Swapping residues in an antibody against FliJ

The target is FliJ, a flagellar protein from Listeria grayi. The sequence used here, which may be just one domain of it, is: MEQLEVINCGLGDLAEKQDHVTKAYRRNENTRAALEEHNFQRERLFQELKETFQTGEMSVSLDELNFETRRYGQQLREKLLESEQQLKKRRRTLEEQEEELYRKRRKAAEEAR

The binder is an antibody Fv with a heavy and a light chain, and it starts as: VH: EVQLQESGPSLVKPSQTLSLTCSVTGDSITSDEWSWIRKFPGNKLEYMGYIDEDGGTGYHPSLKSRISITRDTSKNQYYLQLNSVTTEDTATYYCASDGLAVWGAGTTVTVSS VL: DIVLTQSPATLSVTPGDSVSLSCRASQSIGFQLHWYQQKSHESPRLLIKYVPKLESGIPSRFSGSGSGTDFTLSINSVETEDFGMYFCQQSKQLPLTFGGGTKLEIK

Here is the predicted structure of the unmutated complex.
Amino acid sequence: MEQLEVINCGLGDLAEKQDHVTKAYRRNENTRAALEEHNFQRERLFQELKETFQTGEMSVSLDELNFETRRYGQQLREKLLESEQQLKKRRRTLEEQEEELYRKRRKAAEEAR
Amino acid sequence: EVQLQESGPSLVKPSQTLSLTCSVTGDSITSDEWSWIRKFPGNKLEYMGYIDEDGGTGYHPSLKSRISITRDTSKNQYYLQLNSVTTEDTATYYCASDGLAVWGAGTTVTVSS
Amino acid sequence: DIVLTQSPATLSVTPGDSVSLSCRASQSIGFQLHWYQQKSHESPRLLIKYVPKLESGIPSRFSGSGSGTDFTLSINSVETEDFGMYFCQQSKQLPLTFGGGTKLEIK
């Protein structure tokens, strides 16, 4: 009885952790959507500027700026992918802990009989 | 000691936009996820949507075309905007903290000609 | 959407009675079931977040049990301040959904 109550509280704690992982997935997706929208608007602006400054020093500077900005965008995209992989690993770990707690609960219920 | 307080009009005409403010004290709105919920006559509760720590949002699918949740971090406030209201939007509107742990007092909004 | 069905719709009791309120989910939600109390003209008050974990400051006469699809809120020896509406809510998937409520009223 008291042992089962402790295990059930542990399962409740685990459900909370699983919910936090789910929320983190949502935030990661929202961040990726914002990044892609920003990149779209940046590319559009760059094309407008290239139409204005087709040759000379300004044209070269714009190309350099766009290259650096694309590079930073790619780095952030890679970090978001890494974050997603860590969340998948965390989810799997929490699923394993859940299975272990269910196993312990089943054993405790058998012994209480 | 997180406290939430809704404010806005108590009467809105059909086809207009309903705008509500939630003022938060005792915590920063950038440290948590914040929600809007409404309770219809007859005690039916409906989760409307959220705004997260980074300003990302998620909305109930039935409201997605006409709902907007925004915030002003300098005022520690977040907002509900519901476009094109009908009499079926008459409800008590609540704001709530992360996990729906703490709710505001609620503000009753009637949609009527 | 995950539908939460609460029963009974109304439960009439005398203070001192012990009662159980049911919440059934249309699909498994694990332990991601929460209970709220709402008295007339008040905002909802969280009682249990992630069954069976009782929130801080909630009297120990309240308890939650169940997992998966069948959940119960129990009140041991109902007190006069306990009368009001009780709602369950799931957080397993969006949209978050609530049960239709159980009214606990004095007999």
């Amino acid at each position: 009885m008291e042992q089962l109550e402790v295990i059930n509280c542990g399962l409740g704690d685990l459900a909370e952790k699983q919910d936090h992982v789910t929320k983190a997935y949502r935030r990661n997706e929202n961040t990726r959507a914002a990044l892609e929208e920003h990149n779209f608007q940046r590319e559009r602006l760059f094309q407008e500027l290239k139409e204005t400054f087709q040759t000379g020093e300004m044209s070269v500077s714009l190309d350099e700026l766009n290259f650096e900005t694309r590079r930073y965008g790619q780095q952030l995209r890679e970090k978001l992918l890494e974050s997603e992989q860590q969340l998948k690993k965390r989810r799997r770990t929490l699923e394993e802990q859940e299975e272990e707690l269910y196993r312990k609960r089943r054993k405790a219920a058998e012994e209480a009989r | 000691e997180v406290q939430l307080q809704e404010s806005g009009p108590s009467l809105v005409k059909p086809s207009q936009t309903l705008s509500l403010t939630c003022s938060v004290t005792g915590d920063s709105i950038t440290s948590d996820e914040w929600s809007w919920i409404r309770k219809f006559p007859g005690n039916k509760l409906e989760y409307m949507g959220y705004i997260d720590e980074d300003g990302g949002t998620g909305y109930h699918p039935s409201l997605k075309s006409r709902i907007s949740i925004t915030r002003d971090t300098s005022k520690n406030q977040y907002y509900l905007q519901l476009n094109s209201v009908t009499t079926e939007d008459t409800a008590t509107y609540y704001c709530a903290s992360d996990g729906l742990a703490v709710w505001g007092a609620g503000t009753t909004v009637t949609v009527s000609s | 959407d995950i539908v939460l069905t609460q029963s009974p719709a109304t439960l009439s009791v005398t203070p001192g009675d012990s009662v159980s309120l049911s919440c059934r989910a249309s699909q498994s939600i694990g332990f991601q079931l929460h209970w709220y109390q709402q008295k007339s003209h008040e905002s909802p008050r969280l009682l249990i977040k992630y069954v069976p974990k009782l929130e801080s400051g909630i009297p120990s006469r309240f308890s939650g049990s169940g997992s998966g699809t069948d959940f119960t809120l129990s009140i041991n020896s109902v007190e006069t301040e306990d009368f009001g509406m009780y709602f369950c809510q799931q957080s397993k998937q969006l949209p978050l959904t609530f049960g239709g409520g159980t009214k606990l009223e004095i007999k």

The site is helical and changes character along its length. Small Gly12 and Ala15 sit among acidic Asp13, Glu16 and Asp19, mainly facing the light chain. Farther along, basic Lys23, Arg26 and Arg27 mainly face the heavy chain. Antibody residues are labelled heavy or light throughout, and all other numbered residues are the target's. Numbering runs sequentially along each chain and follows no antibody scheme.

Every structure and effect on binding here comes from a computer prediction, and none is measured.

Q: What does light Leu33Phe do? This CDR-L1 leucine has no consistent contact with the target.

A: Predicted affinity rises sharply. The phenylalanine makes no lasting contact either, but light Gln32 now rests against Ala15, light Ser91 hydrogen bonds to Asp19, and heavy Glu33 meets Lys23. The larger side chain may act indirectly, adjusting how the loops sit. This mutant becomes the best design so far, and each new mutant is built on and compared with whichever design holds that place.

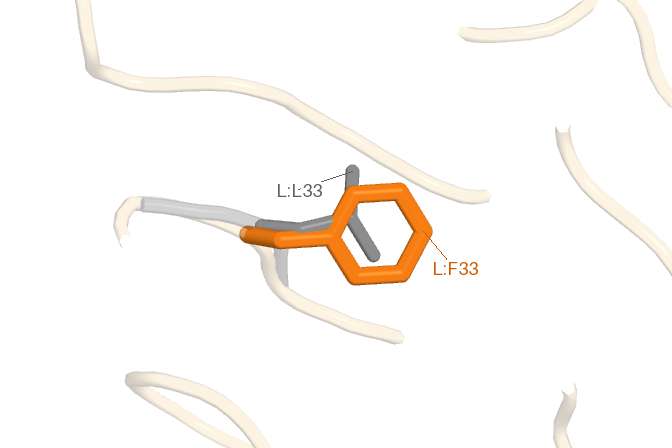
Light Leu33Phe has no target residue near enough to draw; close-ups show the old side chain in gray, the new one in orange and target residues in blue. Dashes in these pictures mark polar contacts in a single prediction; some don't hold up in repeat predictions, and the text doesn't count them.

Q: How does light Phe31Trp fare? The CDR-L1 phenylalanine lies against Leu11 and Tyr102.

A: Predicted affinity is about the same, and the swap is not kept. Tryptophan touches Asn8 and Leu11 and hydrogen bonds to Tyr102. Light Lys49 gains a salt bridge to Glu16, while light Gln32 loses its packing against Ala15, so gains and losses may cancel.

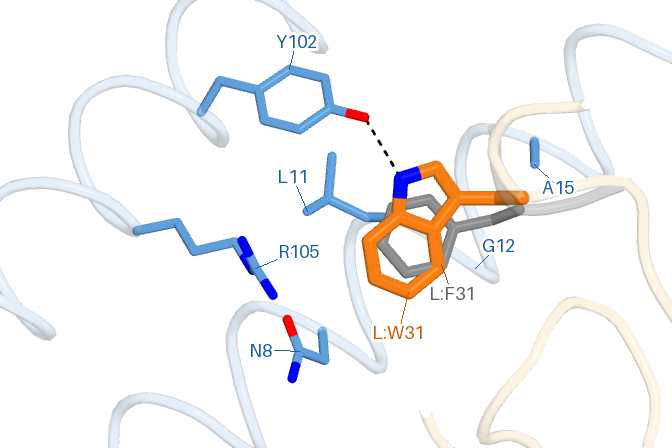
Light Phe31Trp is shown with target residues including Asn8, Leu11 and Tyr102.

Q: What about heavy Tyr50Gln? This CDR-H2 tyrosine leans on Arg26.

A: Predicted affinity falls, so the tyrosine stays. Glutamine only grazes Arg26. An aromatic ring offers arginine a broad surface to lie against, which the smaller amide probably cannot match.

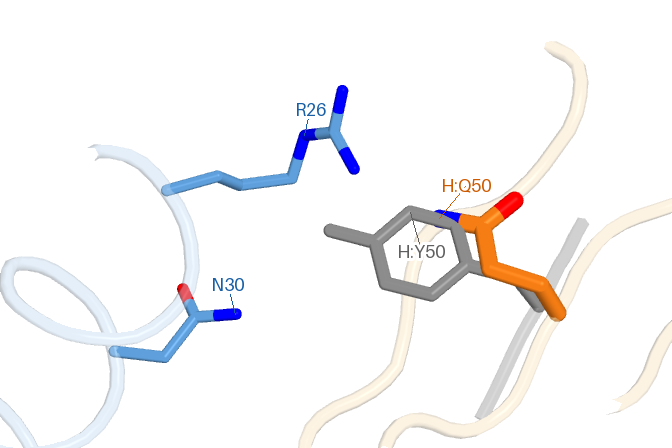
Heavy Tyr50Gln is shown with target Arg26 and Asn30.

Q: What happens with light Tyr50Asn? This tyrosine, in CDR-L2, covers Gly12, Ala15, Glu16 and Asp19, and hydrogen bonds to Asp19.

A: Predicted affinity decreases greatly, and the swap is dropped. The mutant cannot be placed reliably on the target, so its contacts are unknown. Asparagine is probably too short to cover the shallow patch at Gly12 and Ala15 while also reaching Asp19.

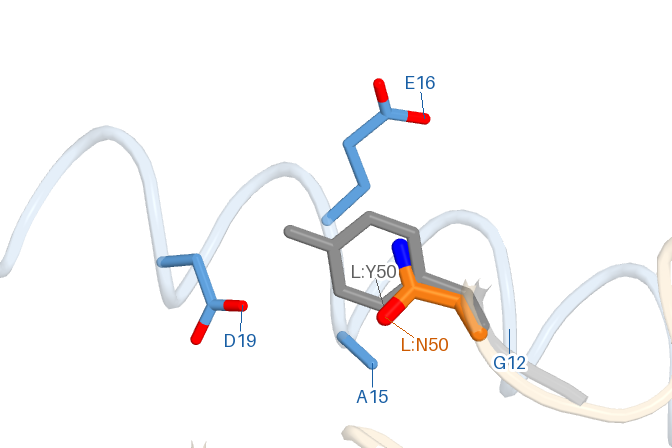
Light Tyr50Asn is laid onto the earlier design's pose, beside target Gly12, Ala15, Glu16 and Asp19.

Q: What do heavy Asp54Gly, light Gln32Met and light Tyr50Pro do together? Heavy Asp54, in CDR-H2, brushes Arg27. Light Gln32, in CDR-L1, touches Ala15 and hydrogen bonds to its backbone, and light Tyr50 spans the patch from Gly12 to Asp19.

A: There is a large fall in predicted affinity, and none of the swaps is kept. No trustworthy bound structure emerges. Losing light Tyr50 is a plausible cause given the asparagine result, but this mutant cannot separate the three effects.

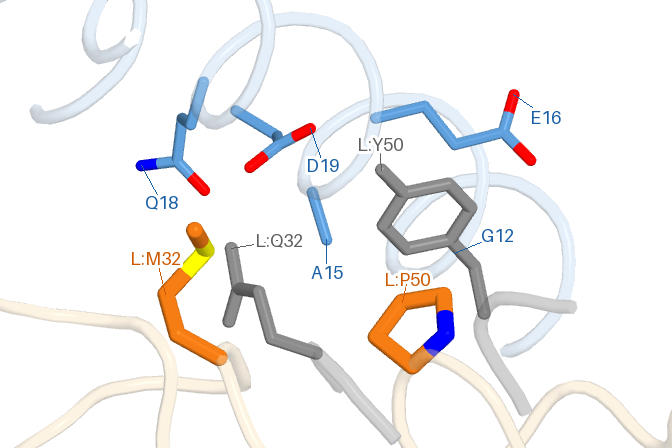
Light Tyr50Pro and light Gln32Met are shown with target Gly12, Ala15, Glu16, Gln18 and Asp19.

Q: What does light Tyr50Ser do? It puts a small side chain with a hydroxyl where the tyrosine meets Gly12, Ala15, Glu16 and Asp19.

A: Predicted affinity falls steeply, and the tyrosine remains. Serine touches only Gly12, the hydrogen bond to Asp19 is gone, and light Pro52 loses Cys9. A hydroxyl seems to be of little use here without the ring that covers the helix and holds it within reach of Asp19.

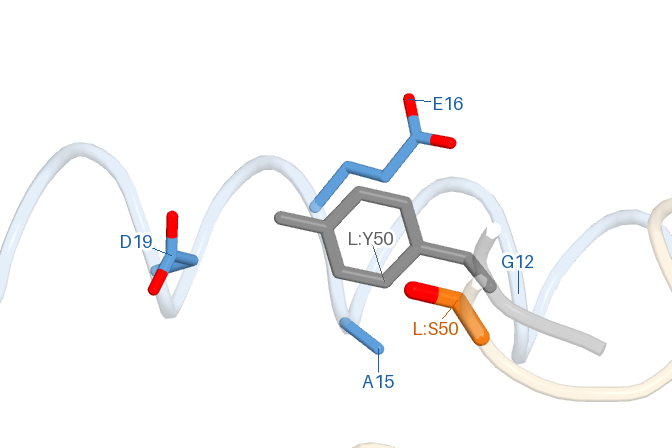
Light Tyr50Ser is shown with target Gly12, Ala15, Glu16 and Asp19.

Q: How does light Lys53Tyr turn out? The CDR-L2 lysine sits against Gly12 and Asp13 and forms salt bridges with Asp13 and Glu16.

A: Predicted affinity decreases sharply, so the lysine stays. Tyrosine lies over Cys9, Gly12 and Asp13 and hydrogen bonds to Asp13 and the Cys9 backbone. However, the salt bridges vanish, and light Pro52 loses Asn8. The new contacts apparently cannot replace a positive charge beside these acidic residues.

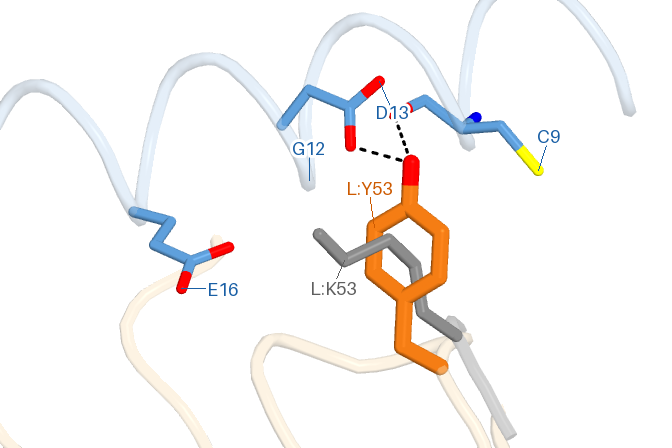
Light Lys53Tyr is shown with target Cys9, Gly12, Asp13 and Glu16.

Q: What about heavy Tyr50Leu, which exchanges the ring against Arg26 for a branched hydrocarbon?

A: The decrease in predicted affinity is large, and the swap is discarded. The mutant's placement is too uncertain to read contacts from. Since leucine fares worse than glutamine, hydrophobicity alone seems insufficient, and a flat side chain with some polarity may suit the arginine better.

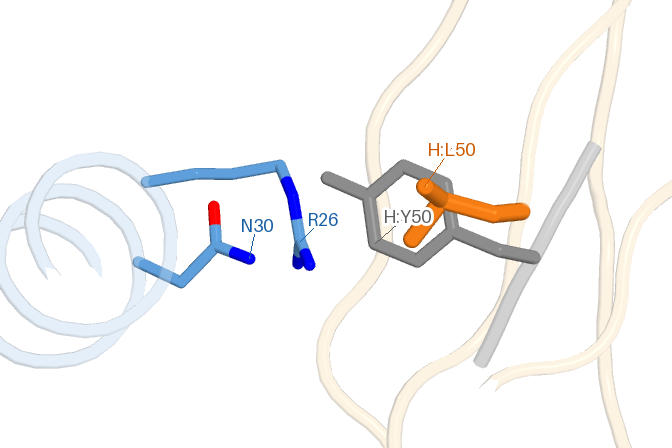
Heavy Tyr50Leu is shown with target Arg26 and Asn30.

Q: What follows from light Leu94Lys? This CDR-L3 leucine also rests against Arg26.

A: Predicted affinity decreases, and the leucine is retained. Lysine brings a positive charge close to Arg26, which probably repels it. Light Lys49 gains a salt bridge to Glu16, but heavy Glu33 loses its packing with Lys23, heavy Asp52 its packing with Arg27, and light Ser91 its hydrogen bond to Asp19.

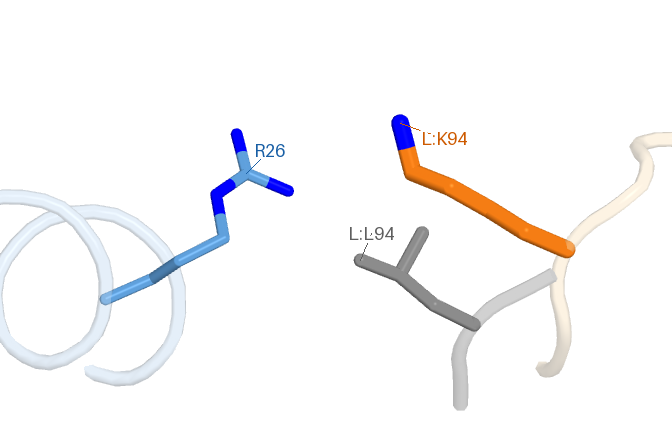
Light Leu94Lys is shown with target Arg26.

Q: What does heavy Asp52Trp do? The CDR-H2 aspartate is tucked against Arg27.

A: Predicted affinity falls a long way, and the swap is not kept. Tryptophan touches both Arg26 and Arg27, while heavy Glu33 loses its packing with Lys23. A bulky neutral ring may be a poor substitute for a small acid among these arginines.

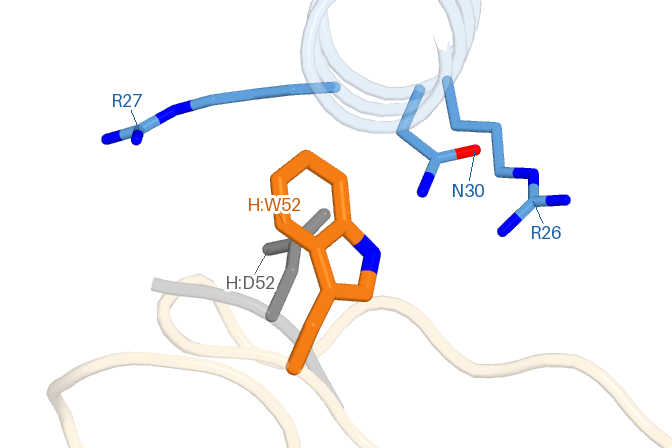
Heavy Asp52Trp is shown with target Arg26, Arg27 and Asn30.

Q: How does light Tyr50Glu fare? Glutamate replaces the ring that lies across Gly12, Ala15, Glu16 and Asp19.

A: Predicted affinity decreases steeply, and the mutant is set aside. It has no dependable modelled position on the target. A negative charge near Glu16 and Asp19 could be unfavorable, but neutral replacements also fare badly, so the missing tyrosine is the likelier common cause.

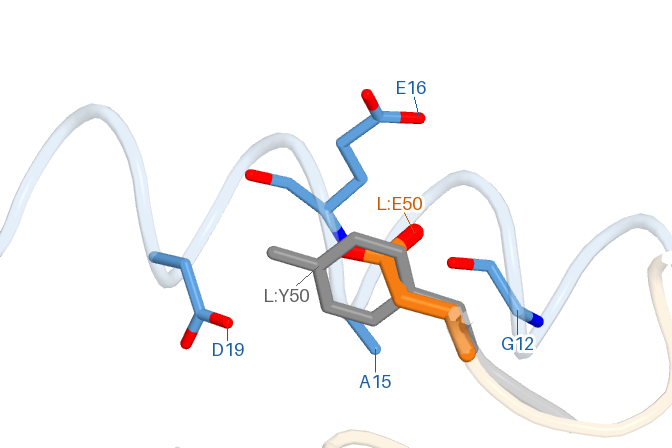
Light Tyr50Glu is laid onto the earlier design's pose, beside target Gly12, Ala15, Glu16 and Asp19.

Q: What happens with heavy Asp52Thr, where a neutral residue of similar size replaces the aspartate against Arg27?

A: Predicted affinity falls, though less than with tryptophan, and the aspartate stays. Threonine still touches Arg27. Heavy Glu33 gains a salt bridge to Arg27 and heavy Tyr50 a hydrogen bond to Arg26, but packing is lost between heavy Glu33 and Lys23, heavy Glu53 and Arg27, and light Leu94 and Arg26. Both swaps at this position remove a negative charge, which suggests that the charge matters and that bulk adds a further cost.

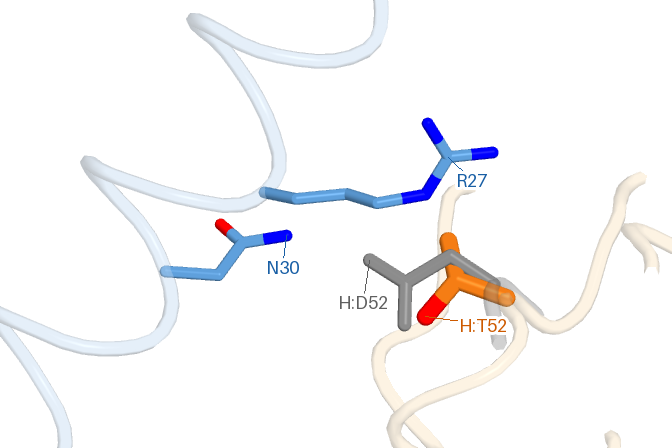
Heavy Asp52Thr is shown with target Arg27 and Asn30.

Q: What about light Gln32His? The CDR-L1 glutamine touches Ala15 and hydrogen bonds to its backbone.

A: Predicted affinity increases. Histidine stays against Ala15 and trades the backbone bond for hydrogen bonds to Gln18 and Asp19, while light Lys53 loses Gly12. Its compact ring may hold polar atoms in a good position for those partners. The swap joins light Leu33Phe in the best design so far.

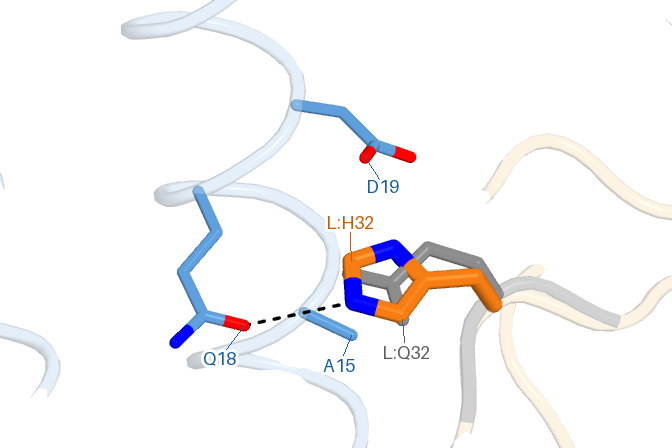
Light Gln32His is shown with target Ala15, Gln18 and Asp19.

Q: What does heavy Glu53Pro do? This CDR-H2 glutamate lies along Arg27 and forms a salt bridge with it.

A: Predicted affinity holds roughly steady, and the swap is not carried forward. Proline hardly reaches Arg27, but heavy Asp54 picks up a salt bridge to it. The neighboring acid may be covering for the lost one.

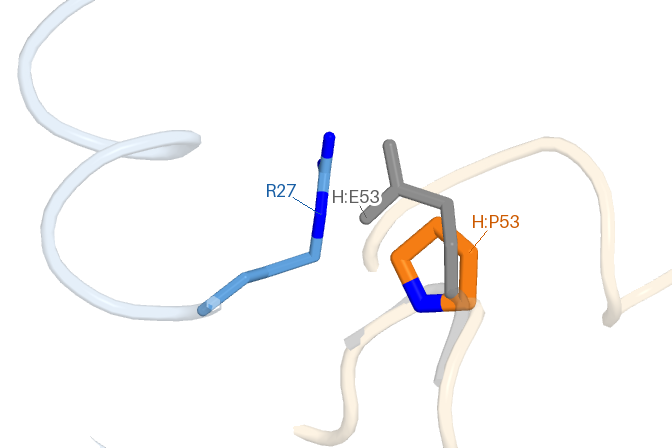
Heavy Glu53Pro is shown with target Arg27.

Q: How do heavy Asp54Asn, heavy Thr57Tyr and light Pro52Val fare together? In CDR-H2, the aspartate skims Arg27 and Thr31, and the threonine just reaches Asn30. The CDR-L2 proline rests on Asn8 and Cys9.

A: Predicted affinity rises, and all three swaps enter the best design so far. Heavy Asn54 settles against Arg27 and hydrogen bonds to Thr31, heavy Tyr57 only brushes Asn30, and light Val52 keeps Asn8 alone. Heavy Tyr50 gains a hydrogen bond to Asn30, while heavy Glu33 loses its packing and salt bridge with Lys23, and light Phe31 loses Tyr102. The new hydrogen bonds may outweigh these losses, but no single swap can be credited.

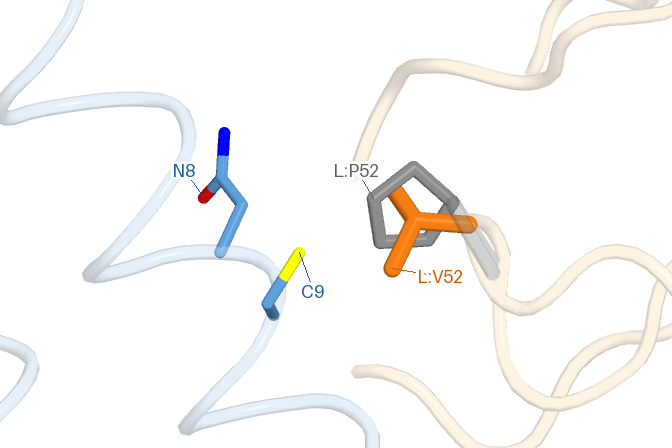
Light Pro52Val is shown with target Asn8 and Cys9.

The best design overall carries light Gln32His, light Leu33Phe, light Pro52Val, heavy Asp54Asn and heavy Thr57Tyr. Its interface is modelled with confidence, and its predicted affinity is far above the starting design's. Its sequence is: VH: EVQLQESGPSLVKPSQTLSLTCSVTGDSITSDEWSWIRKFPGNKLEYMGYIDENGGYGYHPSLKSRISITRDTSKNQYYLQLNSVTTEDTATYYCASDGLAVWGAGTTVTVSS VL: DIVLTQSPATLSVTPGDSVSLSCRASQSIGFHFHWYQQKSHESPRLLIKYVVKLESGIPSRFSGSGSGTDFTLSINSVETEDFGMYFCQQSKQLPLTFGGGTKLEIK

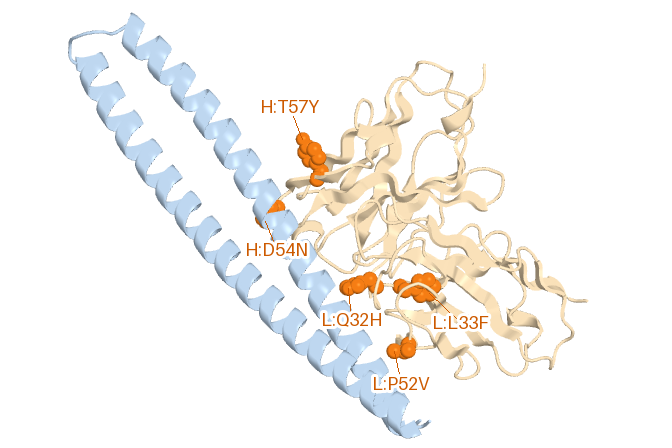
The whole final complex shows the target in pale blue and the binder in pale orange, with side chains that differ from the start as orange spheres.

Along the acidic part of the site, the predictions favor tyrosine at light 50 to cover Gly12 and Ala15 and reach Asp19, a positive charge at light 53 to pair with Asp13 and Glu16, and histidine at light 32 to bond with Gln18 and Asp19. They also strongly favor phenylalanine over leucine at light 33, although it has no steady hold on the target. Light 31 accepts either phenylalanine or tryptophan.

Along the basic part, they favor tyrosine at heavy 50 and uncharged leucine at light 94 against Arg26, with a small acid at heavy 52 beside Arg27. Heavy Glu33 and heavy Asp98 form modelled salt bridges to Arg26 and Lys23 respectively, though no swap tests them. Heavy 53 tolerates proline, at least with an acid next door, and heavy Asn54, heavy Tyr57 and light Val52 are supported only as a set. The predictions argue against replacing either chain's Tyr50, removing the charge at light 53 or heavy 52, crowding heavy 52, or placing a positive charge next to Arg26.